Designing a minibinder against bacterial GlcNAc-PI de-N-acetylase

The surface that this binder covers on GlcNAc-PI de-N-acetylase is a largely helical patch, with aliphatic and aromatic side chains lying beside charged groups and polar loops. All structures and binding outcomes here are computed, and none is measured.

Target sequence: MEKIGKILVISAHPDDPELSCGGSIAKWTAEGKEVIYIICTDGNKGSKDLEMNPYQLAALREREQEAAAQLLGVQRVIFLRHHDGELEVNSILKVELALLIRYIKPDLVITHDPWRPYLIHPDHRAVGIAVTDAIVAARDHLFFPAFLAIGLDAHRPKSIYYTFPEKPDIIVDITEFIEIKLRAIAQHSTQIETIPDWQERIKQMGARFGEKECLAYAEIFKQVEL

Starting binder, 88 residues: SRKKRQARIFLDQGYEVLKKYKGLFDDVKPDKIIDFVIIYLRQVYDRANEIIDANPDATDDELRKIAEVETELIFAKTYKEHRAELAQ

A model of the two together, with the target as the first chain:
């Protein structure tokens, strides 16, 4: 972390960054690190309300994501606006992500662990795989030579952090940041309104992650050095 | 798959069009260039899938000829529509 100045969080849906690493993000921005989000989908299927207009939901969720990001000190949110539930590991998603990685030049990329057992949501799997592939493409000048022609040179991040990992090897103490994490999650009104005791559930998860290290609250990752 | 391979024909041609017209971006801020390129390539990809679906018997050479025309038309339309944003 000492050599990390710029962090890129790439998530499938609005609210994913706050749920997985909101405490860590608040901690890192308080340390003066730059954090940028890419949100791959519009989240337009994330309501159980049968009368919810998907386009209105997508617009609400973008505003919620921006409000949450602002509370955490995130510098910028980039919305790719693929439709929720329709994301595939395809050429265009990989191209978009590789382009943005070369442009942003992050030291650390954070995304979903696509190898976690029983990861049911297809968008999480698709994003985790696509980001991993895009990092390889972004760091090799032989991939996408047309990008070089428009001034987007190859870029190699120092590491990847995978969220909610099967085999965590990074533990971040968020004890002093649990409250700001909860406030950031609360900005996602469309998602938390129907979940009673959601604050207690988030705290319990953080406590479980911190237990072995005697931390009141933690967030966990799997690191791959590049 | 065949559809993924054939869509790549169109994306590859889109890259050549971006390279051909790179001079149009000489005075454009980098973040506006990135926004434009994402919009353009996504439109190329979407159009490619429409054409491939409509022409299941087309050969790769036929698709390359179509791609040469379509990627130029899409570039011209996208550039016209986003000229003001590129100037910011």
């Amino acid at each position: 972390m000492e050599k990390i100045g710029k962090i890129l969080v790439i998530s499938a849906h609005p609210d994913d960054p706050e749920l997985s690493c909101g405490g860590s993000i608040a901690k890192w921005t308080a340390e003066g690190k730059e954090v940028i989000y890419i949100i791959c989908t519009d989240g337009n299927k994330g309501s159980k309300d049968l009368e919810m207009n998907p386009y209105q939901l997508a617009a609400l969720r973008e505003r919620e994501q921006e409000a949450a990001a602002q509370l955490l000190g995130v510098q910028r949110v980039i919305f790719l606006r693929h439709h929720d539930g329709e994301l595939e590991v395809n050429s265009i998603l990989k191209v978009e992500l590789a382009l943005l990685i070369r442009y942003i030049k992050p030291d650390l990329v954070i995304t979903h662990d696509p190898w976690r057992p029983y990861l049911i949501h297809p968008d999480h799997r698709a994003v985790g795989i696509a980001v991993t592939d895009a990092i390889v493409a972004a760091r090799d000048h032989l991939f996408f030579p047309a990008f070089l022609a428009i001034g987007l040179d190859a870029h190699r991040p120092k590491s990847i952090y995978y969220t909610f990992p099967e085999k965590p090897d990074i533990i971040v103490d968020i004890t002093e940041f649990i409250e700001i994490k909860l406030r950031a999650i609360a900005q996602h009104s469309t998602q938390i309104e129907t979940i009673p005791d959601w604050q207690e559930r988030i705290k319990q998860m953080g406590a479980r992650f911190g237990e072995k290290e005697c931390l009141a609250y933690a967030e966990i990752f799997k690191q791959v050095e590049l | 798959s065949r559809k993924k391979r054939q869509a790549r024909i169109f994306l590859d041609q889109g890259y050549e069009v971006l390279k051909k017209y790179k001079g149009l971006f000489d005075d454009v801020k980098p973040d506006k260039i990135i926004d434009f390129v994402i919009i353009y390539l996504r439109q190329v990809y979407d159009r490619a899938n429409e054409i491939i679906d409509a022409n299941p018997d087309a050969t790769d050479d036929e698709l390359r000829k179509i791609a040469e025309v379509e990627t130029e038309l899409i570039f011209a339309k996208t550039y016209k529509e986003h000229r003001a944003e590129l100037a910011q």

On binder helix 1, Y15 rests against target F144 and A146, and K19 against target A149. On helix 2, P30, I34, V37, I38, R42 and Y45 run along the target from Y103 to I92. Each variant is built from and compared with the working design, meaning the best so far.

1. What H82->R does, basically, is leave predicted binding about as it was. This binder position lies on helix 3, where neither histidine nor arginine keeps a lasting contact with the target. The mutation is not kept.

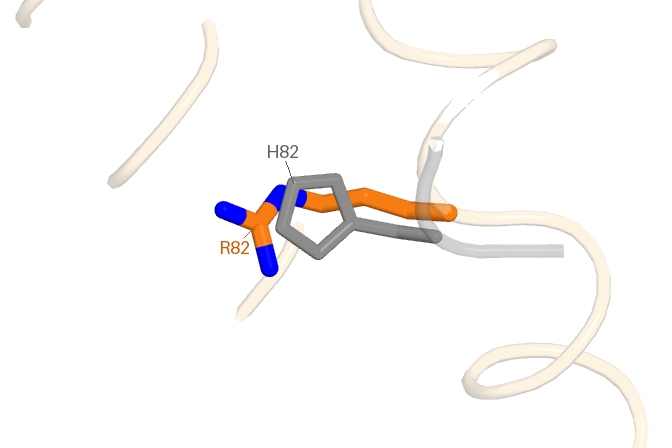
Binder H82->R has the old side chain in gray and the new in orange; target residues, blue in close-ups, are too distant to appear here. These views use one predicted model apiece and draw its polar contacts as dashes; the description keeps to bonds found in a majority of the models.

2. With K19->Q + I38->S, modelled binding drops steeply. Binder K19 meets target A149, while I38 sits against target E96, L99 and L100; the variant cannot be placed reliably. A small, polar serine probably covers those leucines poorly, but either mutation could be responsible. Both are dropped.

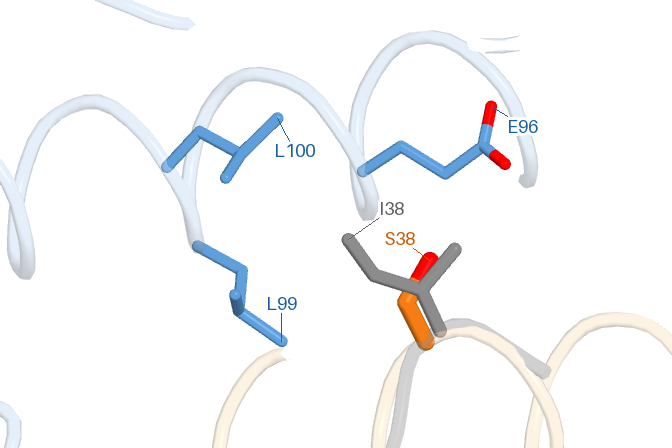
Binder I38->S is shown with target E96, L99 and L100.

3. Of the working design and the Y15->T + L41->K variant, the better predicted binder is the working design, by far. The variant has no dependable bound structure. Threonine removes the ring beside target F144 and A146, and lysine brings a charge where binder L41 grazes the nonpolar target residues I92, V95 and F147. Either change could be costly.

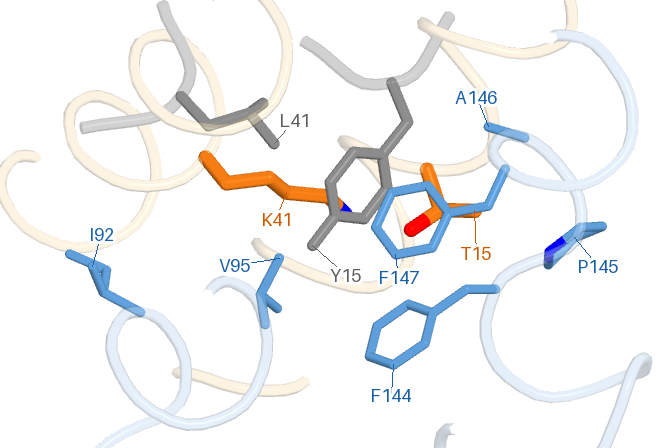
Binder Y15->T + L41->K is shown with target I92, V95 and F144 through F147.

4. Here D31->N + R42->L is examined, and predicted binding is greatly diminished. Binder D31 only brushes target R76 and Y103, whereas R42 forms a salt bridge with target E96 and a hydrogen bond to the backbone of target L80. Leucine can do neither, which may explain why the variant's placement is uncertain, although this pair does not isolate it. Neither mutation is kept.

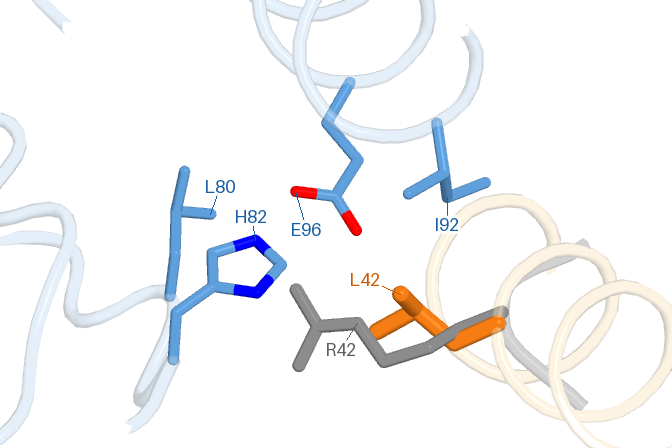
Binder R42->L, laid onto the earlier design's pose, is shown with target L80, H82, I92 and E96.

5. In the prediction, K4->E + Y15->F appears to boost binding greatly. Binder K4 merely skims target V89, but E4 lies against target N90 and hydrogen-bonds to the backbone and side chain of target S91. Binder F15 retains contact with target F144 and A146 and adds V95 and F147. Plausibly the carboxylate suits the polar site, while a ring without a hydroxyl suits the greasy one. The credit cannot be divided, and both enter the working design.

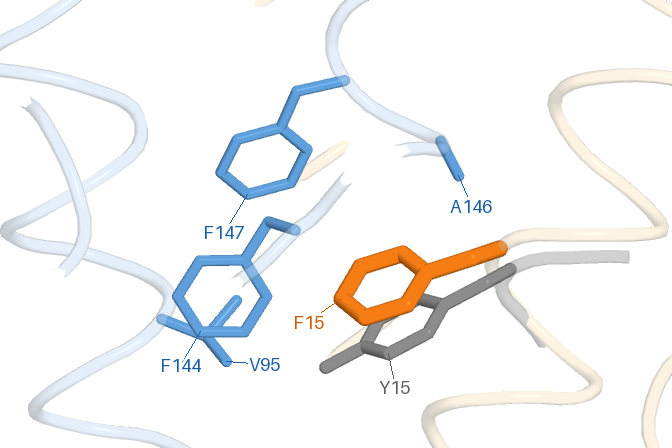
Binder Y15->F is shown with target V95, F144, A146 and F147.

6. What R8->M does is leave expected binding much the same. On binder helix 1, arginine's glancing contact with target F143 and F144 gives way to methionine against target S91. Binder D31 also gains a salt bridge to target R76 and a hydrogen bond to target Y103. These additions bring no clear benefit, so R8 stays.

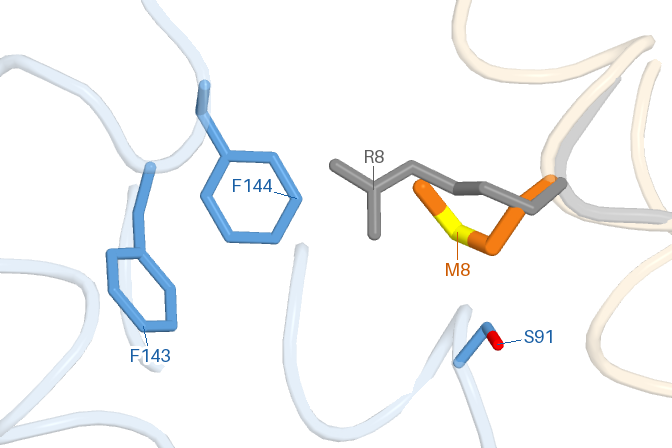
Binder R8->M is shown with target S91, F143 and F144.

7. With R42->K, binding falls, as modelled. Lysine preserves the salt bridge to target E96, the hydrogen bond to the target L80 backbone and the contact with target I92, but loses the hydrogen bond to target H82. Charge alone seems insufficient: arginine's broad guanidinium group can reach more partners at once. R42 stays.

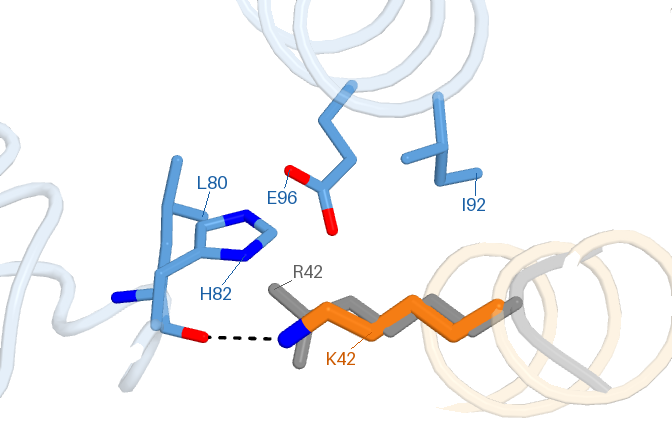
Binder R42->K is shown with target L80, H82, I92 and E96.

8. Between the working design and the R42->L variant, the prediction strongly favors the working design. Leucine cannot make arginine's polar links to target L80, H82 and E96, and no trustworthy bound arrangement emerges. This mutation is therefore damaging even without the accompanying D31->N of variant 4.

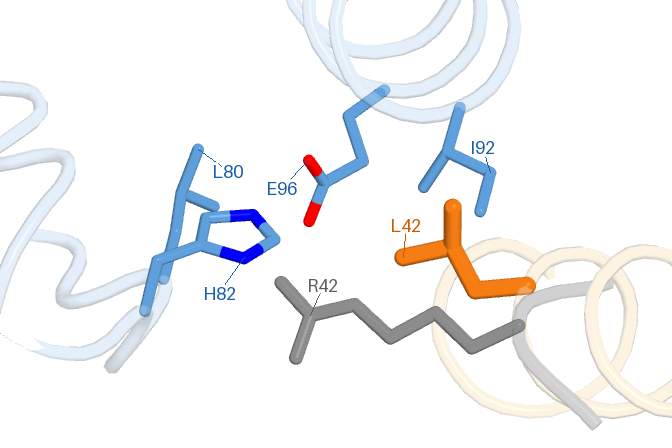
Binder R42->L is shown with target L80, H82, I92 and E96.

9. Next Y45->L is examined, and computed binding is sharply diminished. Binder Y45, on helix 2, lies against target N90 and I92, and with leucine the binder's position becomes uncertain. The shorter side chain probably cannot span the surface that the ring covers. Y45 stays.

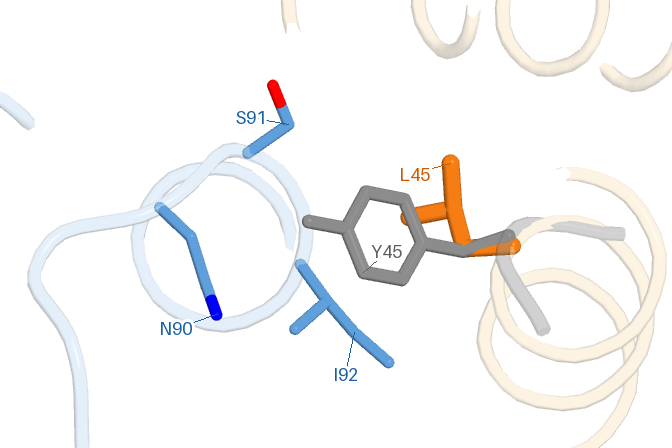
Binder Y45->L is shown with target N90, S91 and I92.

10. By the computation, I38->L appears to boost binding. Both isomers touch target E96, L99 and L100. Nearby, binder R42 settles against target H82 and loses its packing with target I92 and E96, while keeping the salt bridge. Leucine's different branching may fit better, and it generally favors helices, but the contacts do not establish the cause. L38 joins the working design.

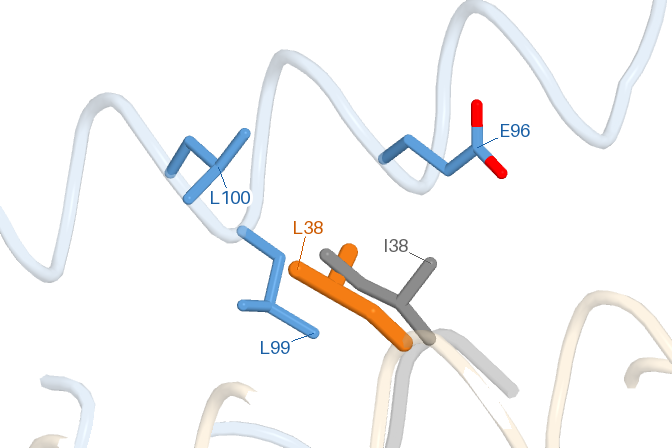
Binder I38->L is shown with target E96, L99 and L100.

11. What L41->W does is reduce predicted binding severely. Binder L41 only grazes target I92, V95 and L99, whereas tryptophan presses against target V95, L99 and F147. Meanwhile binder Y45 loses contact with target N90. The bulky ring may disturb how helix 2 sits, so more local contact need not mean a better interface. L41 stays.

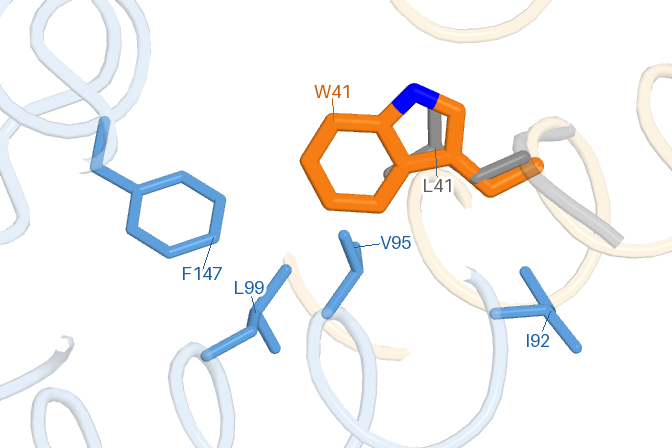
Binder L41->W is shown with target I92, V95, L99 and F147.

12. With L41->F, modelled binding drops, though less than with tryptophan. The ring meets target V95, but binder V37 loses contact with target I150. Both aromatics thus cost a contact elsewhere, suggesting limited room at this position. The mutation is dropped.

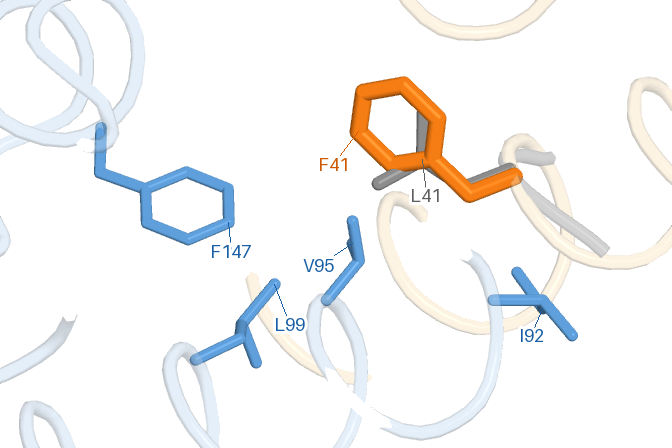
Binder L41->F is shown with target I92, V95, L99 and F147.

13. Of the working design and the I33->Y variant, the better predicted binder is the variant. On binder helix 2, I33 has no persistent target contact, but tyrosine reaches target I150. Binder F15 and K22 also gain contact with I150, and P30 with target Y103, while binder V37 leaves target L99 and I150. The longer side chain may help enclose I150 between the binder's helices. Y33 is carried forward.

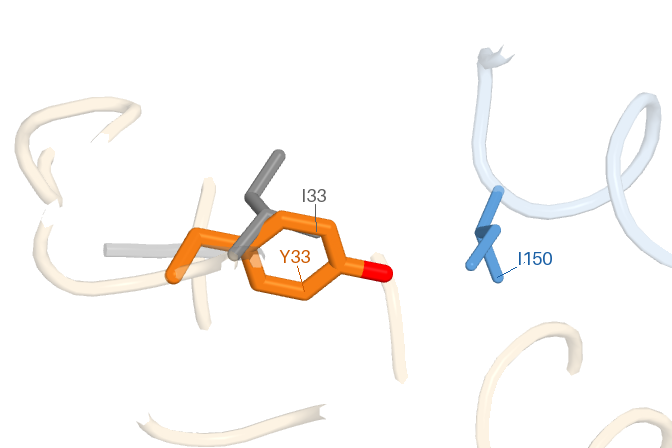
Binder I33->Y is shown with target I150.

14. Here Y45->L is examined in the updated working design, and predicted binding is diminished, less severely than in variant 9. Leucine touches target I92 and V95 but not N90. Binder L11 gains target V95 and F144, and binder V37 regains target I150. However, binder E4 loses target N90 and its hydrogen bonds to S91, which suggests that tyrosine helps hold this polar site together. Y45 stays.

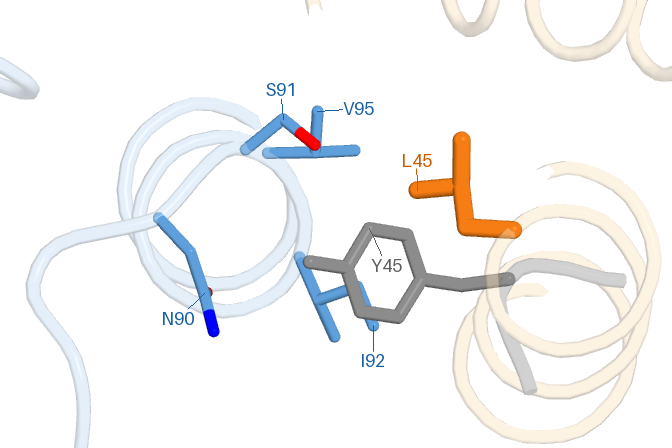
Binder Y45->L is shown with target N90, S91, I92 and V95.

15. As modelled, I34->M + Y45->Q appears to compromise binding badly. Methionine keeps target Y103 and L152 but loses L99, and glutamine keeps target I92 but loses N90. Binder E4 also loses target N90 and its bond to the S91 side chain, and binder Y33 parts from target I150. Both ends of the interface seem to loosen, though the blame cannot be assigned to one mutation. Neither is kept.

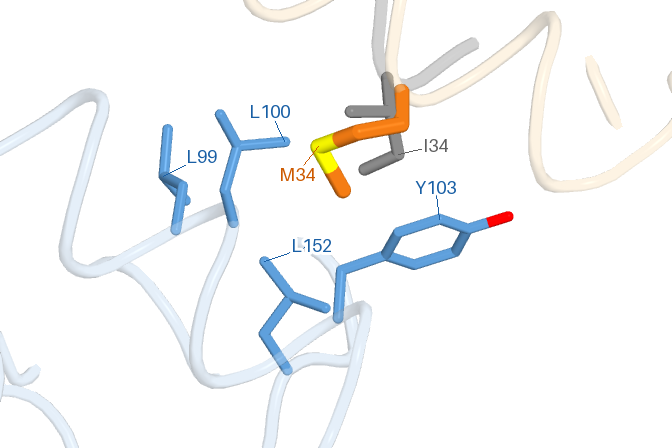
Binder I34->M is shown with target L99, L100, Y103 and L152.

16. What R42->L does in this working design is again cut predicted binding sharply. This time the leucine can be located, only skimming target H82 and I92. The salt bridge to target E96 and the hydrogen bonds to target L80 and H82 are gone, supporting the inference that this site needs a charged hydrogen-bond donor. R42 stays.

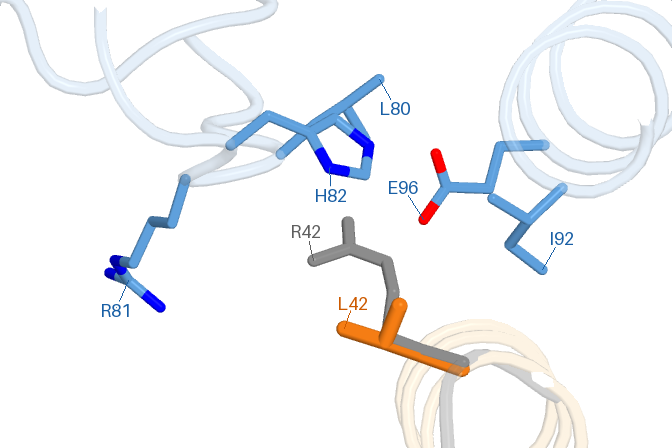
Binder R42->L is shown with target L80, R81, H82, I92 and E96.

17. With R8->E, computed binding holds about steady. Glutamate trades light contact with target F143 and F144 for packing and a hydrogen bond at target S91. Positive, neutral and negative side chains have now fared similarly here, so charge at this position seems unimportant. R8 stays.

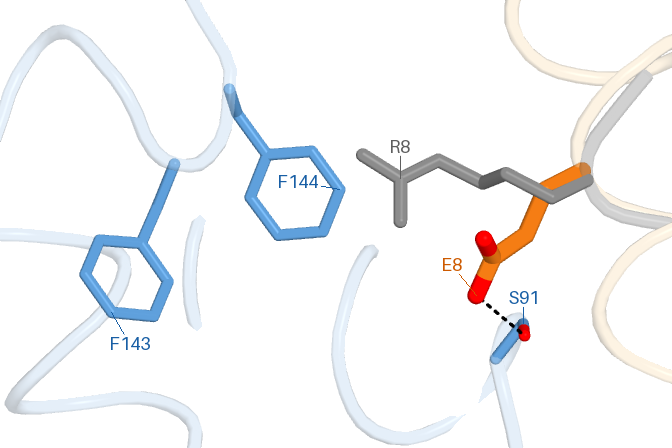
Binder R8->E is shown with target S91, F143 and F144.

18. Of the working design and the K22->R + L24->K variant, neither is clearly the better predicted binder. On binder helix 1, K22 rests against target I150, which arginine only brushes, and position 24 makes no sustained target contact with either side chain. The pair is not adopted.

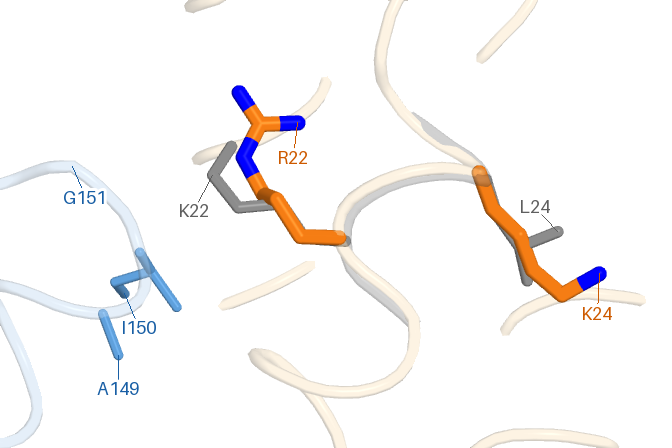
Binder K22->R + L24->K is shown with target A149, I150 and G151.

The best design overall is variant 13, carrying K4->E + Y15->F + I33->Y + I38->L. Its interface is modelled with confidence, and it is predicted to bind far better than the start.

Final sequence: SRKERQARIFLDQGFEVLKKYKGLFDDVKPDKYIDFVLIYLRQVYDRANEIIDANPDATDDELRKIAEVETELIFAKTYKEHRAELAQ

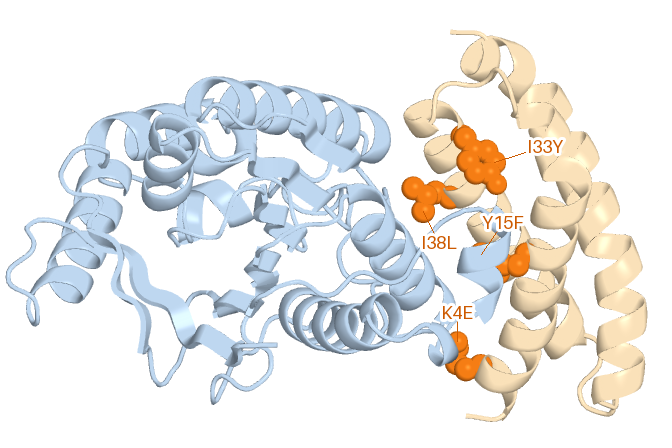
The whole final complex is shown with the target in pale blue, the binder in pale orange and the side chains that differ from the start as orange spheres.

Against this target, the predictions favor a well-fitted hydrophobic core. Binder L38 and I34 cover target L99, L100, Y103 and L152, while the ring of binder Y33 reaches target I150. Binder F15 lies among target V95, A146, F147 and I150, although its benefit is seen only together with E4.

Around that core, the predictions favor specific polar partners. Binder position 42 calls for arginine, linking target E96, H82 and the L80 backbone. Position 45 calls for tyrosine over target N90 and I92, with binder E4 nearby bonding to target S91. Binder D31 and D35 form salt bridges with target R76, though neither is tested alone.

The changes to avoid, by these predictions, are lysine or leucine at binder position 42, leucine at 45 and aromatic bulk at 41. Polar replacements at 15, 38, 41 and 45 are also suspect, but appear only in paired mutations. Binder positions 8, 22, 24 and 82 tolerate the changes tried with little predicted effect.